# Editing a minibinder against an excisionase family protein

The target is an excisionase family DNA binding protein from Chitinophaga, or possibly one domain of it.

Target sequence: MESIQIVSLSVAELQQMLDKCAQDAANKAVAHIMAVKHDPNEELTVADLADMFHCSKHTIYRRIKGHKISTVKVGRDIAVKRKFLDLIKKPVVTDK

Starting binder sequence: SPSPKENARSVIDRLRKRIDNGGKQYVLELMYYLGREFIERGKKLGEDVEELTRELEALKRRIQ

Co-folded model of the target and the binder:
């Protein structure tokens, strides 16, 4: 007979679970669209990426720098090619 | 940290603005799927997402 165990969560643990849930949702949405759309050279701005990954522009800049992703200029903005989305979704040590 | 319902609200509001401003089709479609993911996760947590679902599906019709 298995017992039911009541597990208490701290506020910090709940926040980590909600943060992981949001990150997983964004990564799943990106994976879905990448499987359906295939133009590896389409350019996505930092603002686009922040909306796509549901994170701040600072997080996107840190990931671009940390993963050494090539960028292009689009007007006053920085953009990356769609083929680098798999790298952008990976966190870096400084993602806090 | 925001709940899935709160994240869905944020995504829907930002998606609406991008549709109004003529955003890139690829980004609009991705934000729709992201909104769907947050709505689904809110449902699993017992959150009331019926209004958000209606708003998101109305926006989908504008994306084409």
């Amino acid at each position: 007979m298995e017992s039911i165990q009541i597990v208490s969560l701290s506020v910090a643990e709940l926040q980590q679970m909600l943060d992981k849930c949001a990150q997983d949702a964004a990564n799943k949405a990106v994976a879905h669209i990448m499987a359906v759309k295939h133009d590896p050279n389409e350019e996505l701005t930092v603002a686009d990426l922040a909306d796509m990954f549901h994170c701040s522009k600072h997080t996107i800049y840190r990931r671009i720098k940390g993963h050494k992703i090539s960028t292009v200029k689009v007007g006053r903005d920085i953009a990356v090619k769609r083929k680098f989305l798999d790298l952008i979704k990976k966190p870096v040590v400084t993602d806090k | 940290s925001p709940s899935p319902k709160e994240n869905a609200r944020s995504v829907i509001d930002r998606l609406r603005k991008r549709i109004d401003n003529g955003g890139k089709q690829y980004v609009l479609e991705l934000m729709y799927y992201l909104g769907r993911e947050f709505i689904e996760r809110g449902k699993k947590l017992g959150e009331d997402v019926e209004e958000l679902t209606r708003e998101l599906e109305a926006l989908k019709r504008r994306i084409q």

All structures here are computer models, and every effect on binding is predicted from them rather than measured.

## Round 1: P4Q+M31I+L34F

The starting binder is the first parent, the design to beat. Its P4 grazes target L18 and C21, M31 rests against target D51, and L34 meets target A25, A26 and A29. With these edits, would predicted binding stay the same?

No, it would fall sharply, and the variant cannot be placed reliably on the target. Phenylalanine may be too bulky for the closely approached alanine patch, but any of the edits could be responsible.

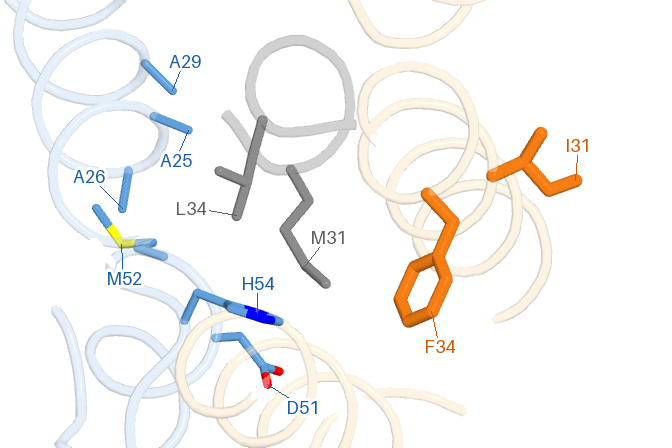
Binder L34F and M31I are overlaid on the parent's pose near target A25, A26, A29 and D51, with old side chains gray, new ones orange and target residues blue. Throughout, dashed lines are the polar contacts of just the one model drawn; only those that persist from model to model count as bonds in the text.

## Round 2: E29W

Binder E29, on helix 2, only brushes target I33. Does tryptophan raise, lower or preserve predicted binding?

It roughly preserves it, so the parent stays. The large ring makes no more of I33 than glutamate does, suggesting that this position lies at the interface's edge. Binder Y33 loses its hydrogen bond to target H32 at little apparent cost.

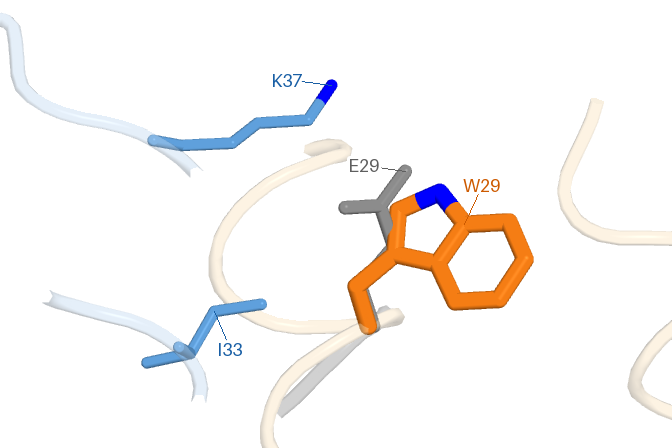
Binder E29W is shown beside target I33 and K37.

## Round 3: K24S

In the loop between the binder's helices, K24 forms a salt bridge with target D48 and a hydrogen bond to the backbone of target E43. Is serine bad news for predicted binding?

No, the news is neutral, and the parent is kept. S24 has no lasting target contact, so the lysine's bonds seem to add little, perhaps because water competes for these polar groups.

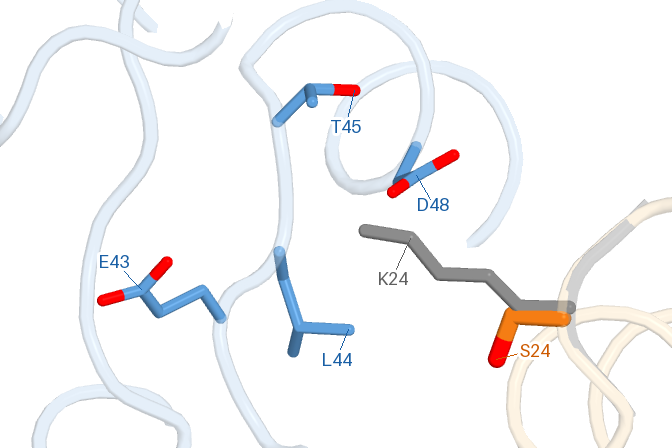
Binder K24S appears with target E43, L44, T45 and D48.

## Round 4: F38T

Binder F38, on helix 2, lies against target A22, A25 and H54. If threonine were the only difference, would modelled binding hold steady?

No, it would decrease. T38 just skims A25, and nearby contacts shift, with binder E37 losing its salt bridge to target K28 and gaining a hydrogen bond to target H32. Threonine is probably too short and polar to cover the surface beneath the ring.

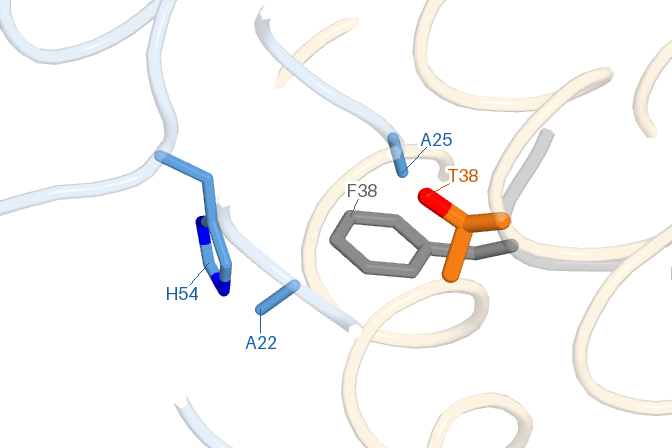
Binder F38T is drawn with target A22, A25 and H54.

## Round 5: S1A+R14F+E37R

Binder S1 hydrogen-bonds to target D19 and the Q15 backbone. Binder R14 pairs with target D51 and hydrogen-bonds to H54, while binder E37 pairs with target K28. Do these replacements raise, lower or preserve computed binding?

They lower it greatly, leaving no dependable bound arrangement. Alanine and phenylalanine cannot form side-chain hydrogen bonds, and arginine would face a like charge at K28. Each is a plausible cause, though none is tested alone.

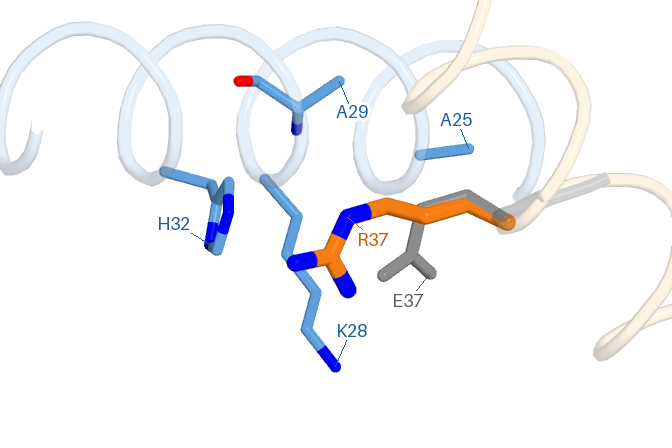
Binder E37R is overlaid on the parent's pose near target A25, K28, A29 and H32.

## Round 6: M31K

Binder M31, on helix 2, leans against the acidic target residue D51. Does lysine spell trouble for predicted binding?

Yes, it suffers badly. K31 forms a salt bridge with D51, but binder R18 loses its bridge to target D48, its hydrogen bond to the A47 backbone and its packing against D51. The added positive charge probably disturbs an acidic patch that the binder's arginines already serve.

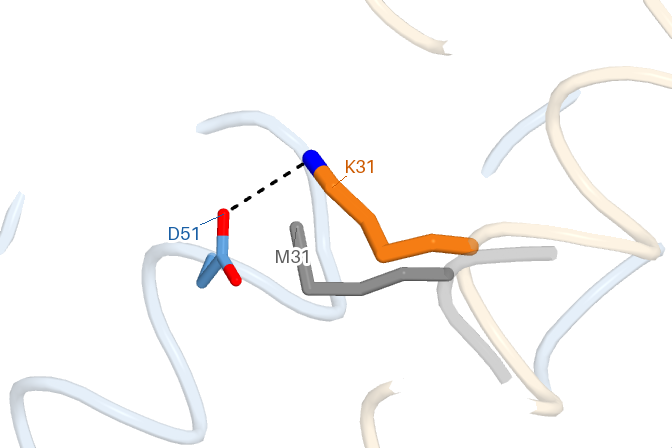
Binder M31K is shown next to target D51.

## Round 7: K24N+L30V

Binder K24 reaches target E43 and D48, while binder L30 sits among the nonpolar target residues A29, V30, I33 and M52. With both side chains shortened, would predicted binding remain the same?

No, it would increase, and this variant becomes the parent. N24 hydrogen-bonds to target E42, and the valine keeps all of the leucine's partners. Binder R41 also gains a hydrogen bond to the backbone of target C21. A smaller residue may let helix 2 settle more comfortably, although the loop edit could equally explain the gain.

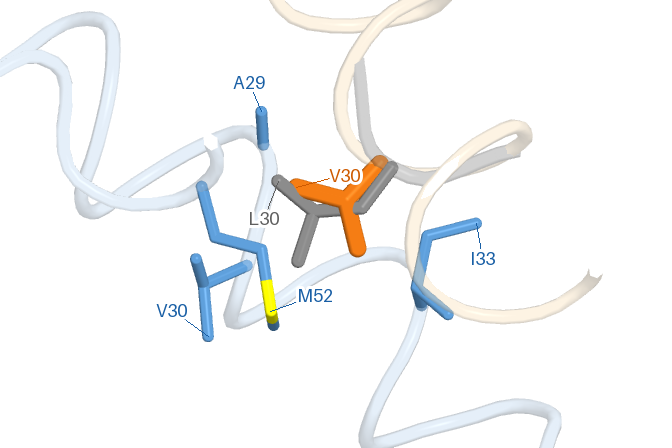
Binder L30V appears among target A29, V30, I33 and M52.

## Round 8: R18K+N24S+L34I

In the new parent, R18 bonds with target A47, D48 and D51, N24 bonds with target E42, and L34 touches target A25, A26 and H54. Do these conservative edits strengthen, weaken or preserve modelled binding?

They weaken it greatly. K18 keeps the salt bridges but loses the A47 backbone bond, and S24 scarcely reaches E42. I34 shifts to target A26, A29 and M52. Isoleucine branches close to the backbone and may fit here less well than leucine, but its effect cannot be separated from the lost hydrogen bonds.

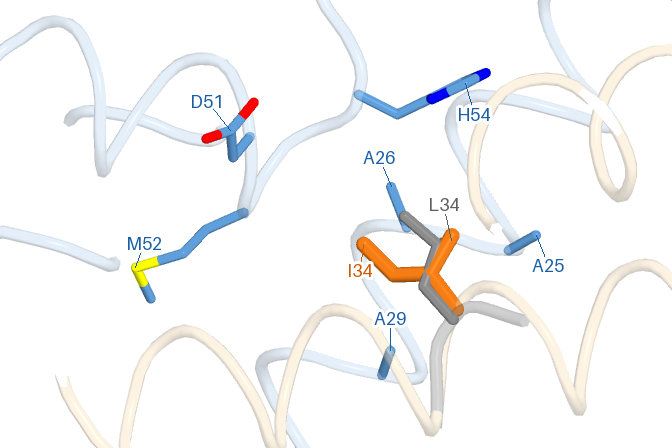
Binder L34I is drawn with target A25, A26, A29, M52 and H54.

## Round 9: S1Y+V27F

At the binder's tip, S1 hydrogen-bonds to target Q15 and D19. On helix 2, V27 nestles against target D48 and M52. Are aromatic rings here bad news for predicted binding?

Yes, it drops steeply. Y1 lies against target Q15, L18 and D19 without the serine's hydrogen bonds. F27 extends to target D51, while binder R18 stops packing there. Lost polar anchoring, crowding at the acidic patch, or both may be responsible.

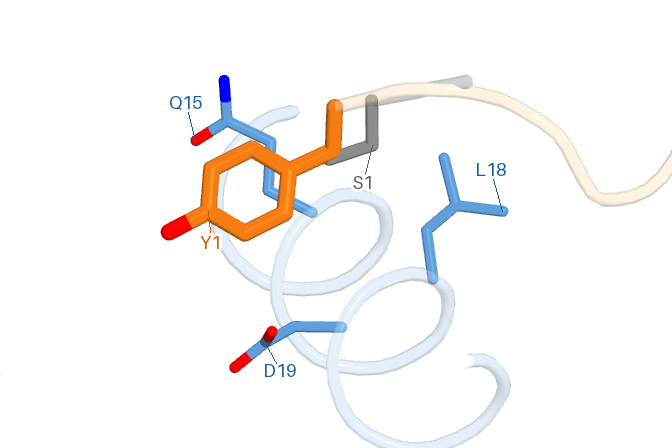
Binder S1Y is shown with target Q15, L18 and D19.

## Round 10: Y33I

Binder Y33, midway along helix 2, covers target A29, H32 and I33. If isoleucine took its place, would computed binding stay level?

Yes, it would be about the same, and the edit is not kept. Isoleucine touches the same target residues, which suggests that this contact does not require an aromatic ring.

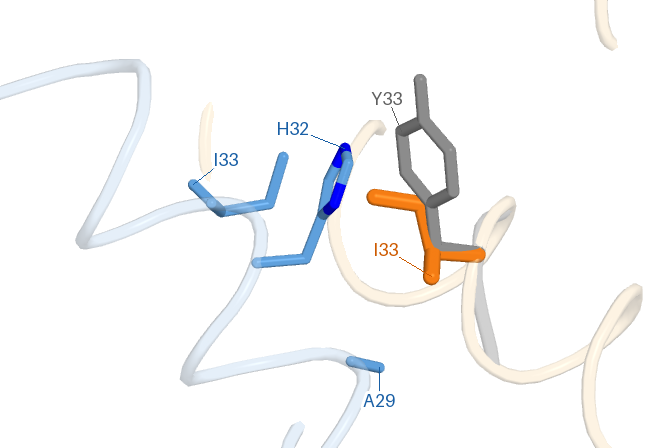
Binder Y33I appears beside target A29, H32 and I33.

## Round 11: Y26N+Y33N

Binder Y26, early in helix 2, contacts target I33, L44, M52 and L85 and hydrogen-bonds to R82. Binder Y33 meets target A29, H32 and I33. Do asparagines raise, lower or preserve predicted binding?

They roughly preserve it, leaving the parent in place. N33 touches only target A29, and N26 retains only target I33 from its old partners. However, N26 gains hydrogen bonds to target H38 and E42, which may offset the lost packing.

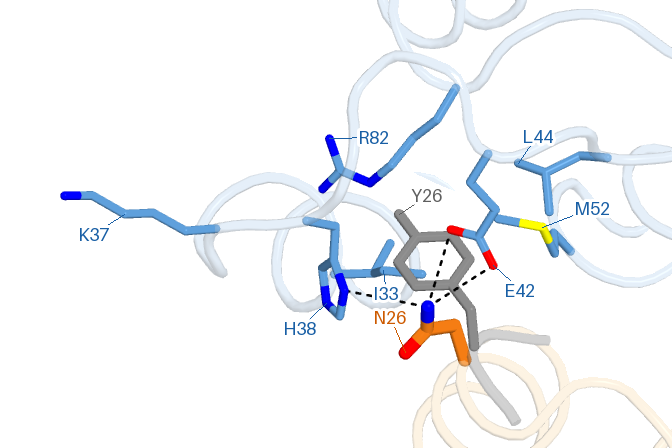
Binder Y26N is drawn with target I33, H38, E42, L44, M52 and R82.

## Round 12: Y26S

Binder Y26 still spans target I33, L44, M52, R82 and L85. Is shrinking it to serine bad news for modelled binding?

No, it is good news: predicted binding rises, and the variant becomes the parent. S26 gives up the ring's contacts and hydrogen-bonds to target E42, while binder L34 regains contact with target A29. The new bond or a small resettling of the helix may outweigh the lost packing.

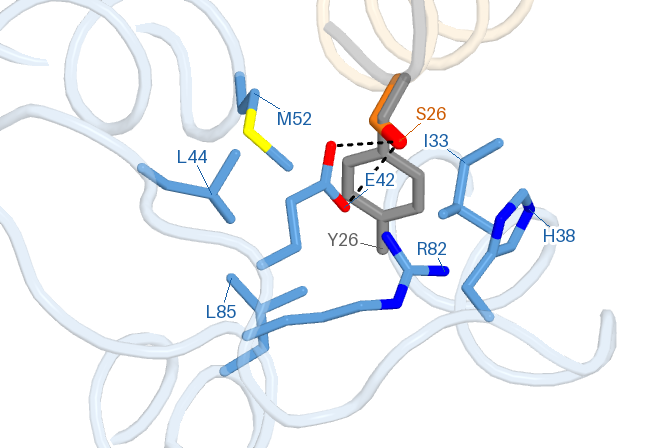
Binder Y26S is shown among target I33, E42, L44, M52, R82 and L85.

## Round 13: R18K+S26Y+V30A

Binder R18 bonds with target A47, D48 and D51, and binder S26 with target E42. The binder's V30 touches target A29, V30, I33 and M52. With these edits together, would predicted binding be unchanged?

No, it would increase, and all three are carried forward. K18 retains the salt bridges, and A30 keeps target I33 and M52. The restored Y26 recovers its earlier contacts, adds target H38 and hydrogen-bonds to the backbone of target I33.

Alanine, a helical turn away, may give the tyrosine room to fit better, though no edit is isolated. Since R18K is tolerated here, it is unlikely to explain round 8 by itself.

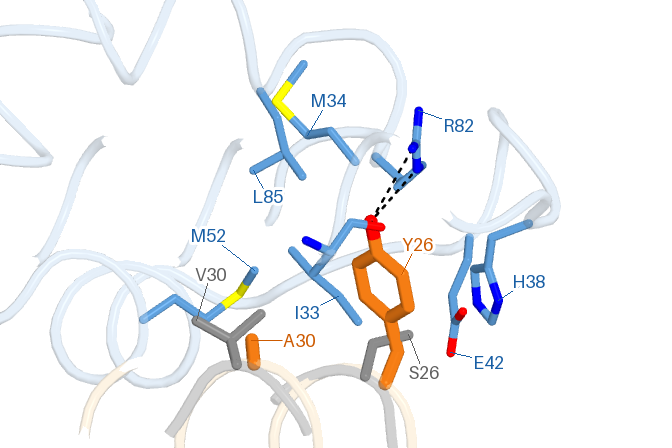
Binder S26Y and V30A appear with target I33, H38, E42, M52, R82 and L85.

## Round 14: N24H

The binder's loop residue N24 hydrogen-bonds to target E42. Does histidine raise, lower or preserve expected binding?

It lowers it. H24 only grazes target E42 and E43, and binder Y33 trades contact with target I33 for a hydrogen bond to H32. Because round 3 removes this position's bonds with little effect, the cost may reflect an awkward fit for the ring in this parent as well as the lost bond.

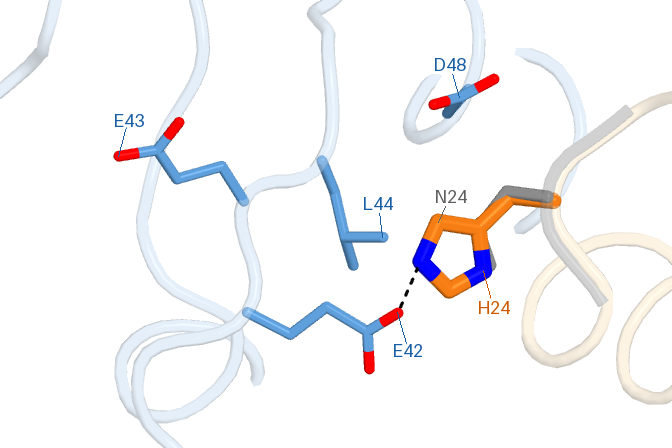
Binder N24H is drawn near target E42, E43, L44 and D48.

## Round 15: V27A+E37R+F38I

Along binder helix 2, V27 touches target D48 and M52, E37 pairs with target K28, and F38 covers target A22, A25 and H54. Do these edits spell trouble for predicted binding?

Yes, the loss is large. A27 keeps its partners, but R37 brings a positive charge close to K28, and I38 hardly reaches A25. Charge repulsion and lost packing probably both contribute, with the latter echoing F38T.

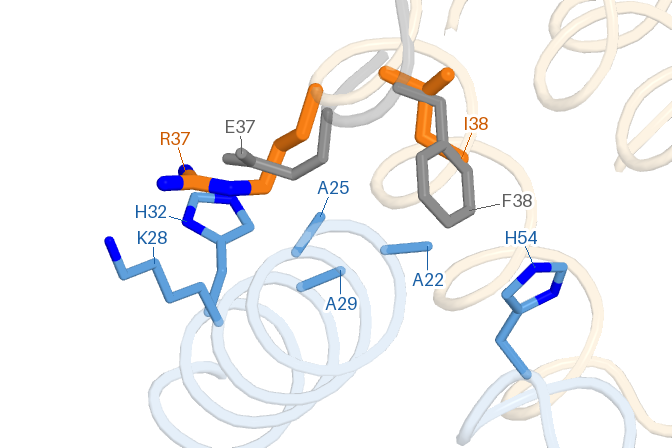
Binder E37R and F38I are shown with target A22, A25, K28 and H54.

## Round 16: S1Q+L34F

Binder S1 touches target L18 and hydrogen-bonds to D19, while binder L34 fits against target A26, A29 and H54. With both enlarged, would computed binding hold?

No, it would fall sharply, and no trustworthy placement emerges. L34F is shared with round 1, which ends the same way. That strengthens the suspicion of crowding at position 34 without clearing S1Q.

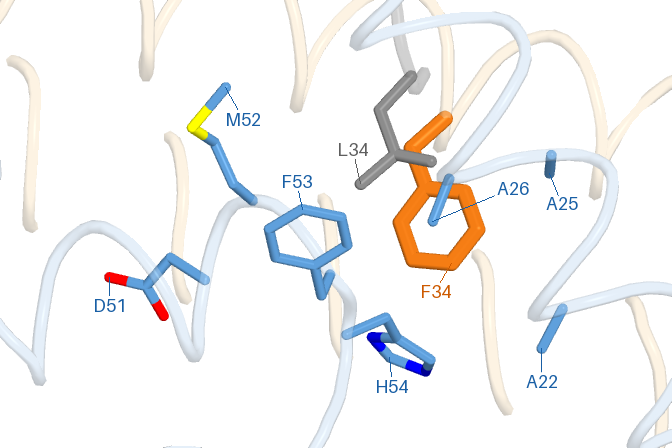
Binder L34F is overlaid on the parent's pose near target A25, A26, M52, F53 and H54.

## Round 17: Y26F+E37D

Binder Y26 hydrogen-bonds to target R82 and the I33 backbone, and binder E37 forms its salt bridge with target K28. Do these small trims raise, lower or preserve predicted binding?

They lower it greatly. F26 keeps the ring's packing but, lacking a hydroxyl, loses the hydrogen bonds. D37 keeps the negative charge but no longer reaches K28. Precise placement of polar groups appears to matter, though each edit's share is unknown.

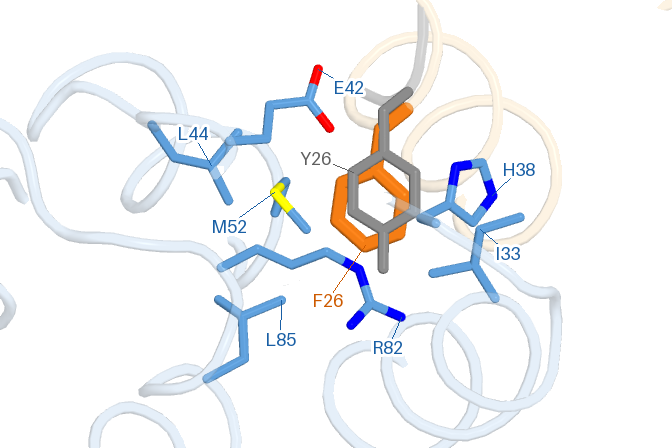
Binder Y26F appears among target I33, H38, L44, M52, R82 and L85.

## The resulting design: R18K+K24N+L30A

The best design overall comes from round 13, and its predicted binding is far better than the starting binder's. It carries R18K, K24N and L30A, with position 26 back at tyrosine, and its interface is modelled with confidence.

Final binder sequence: SPSPKENARSVIDRLRKKIDNGGNQYVLEAMYYLGREFIERGKKLGEDVEELTRELEALKRRIQ

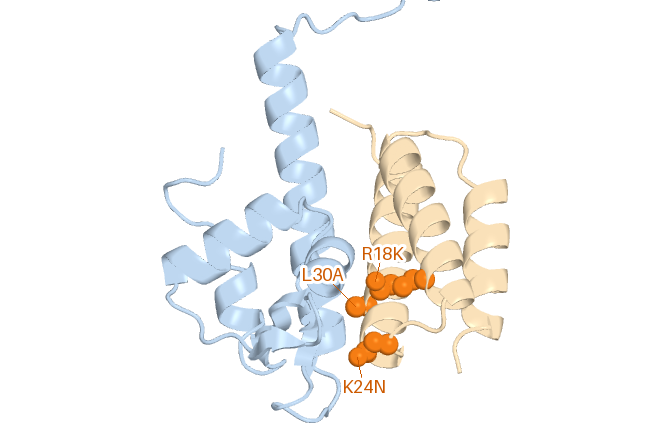
The whole final complex shows the target in pale blue and the binder in pale orange, with side chains that differ from the start as orange spheres.

## What this target wants from a binder

Along binder helix 2, the predictions favor nonpolar side chains of carefully matched size. These are valine at 27, a small residue at 30 facing target I33 and M52, leucine at 34 against the target's alanines, and phenylalanine at 38 over target A22, A25 and H54. Of these, only position 38 is tested alone.

Around that core, they favor complementary charges: binder R14 and lysine or arginine at 18 facing the target's D48 and D51 patch, and glutamate at 37 reaching target K28. Binder S1 and N24 supply hydrogen bonds to target D19 and E42. Position 26 seems to suit a hydroxyl, with serine preferred beside binder V30 and tyrosine doing well alongside A30 and K18. Binder positions 29 and 33 look more forgiving.

The predictions argue against lysine in place of binder M31, histidine at 24 and a smaller residue at 38. Less certainly, because the edits come in groups, they also disfavor replacing binder S1 or L34, enlarging V27, and shortening E37 or reversing its charge.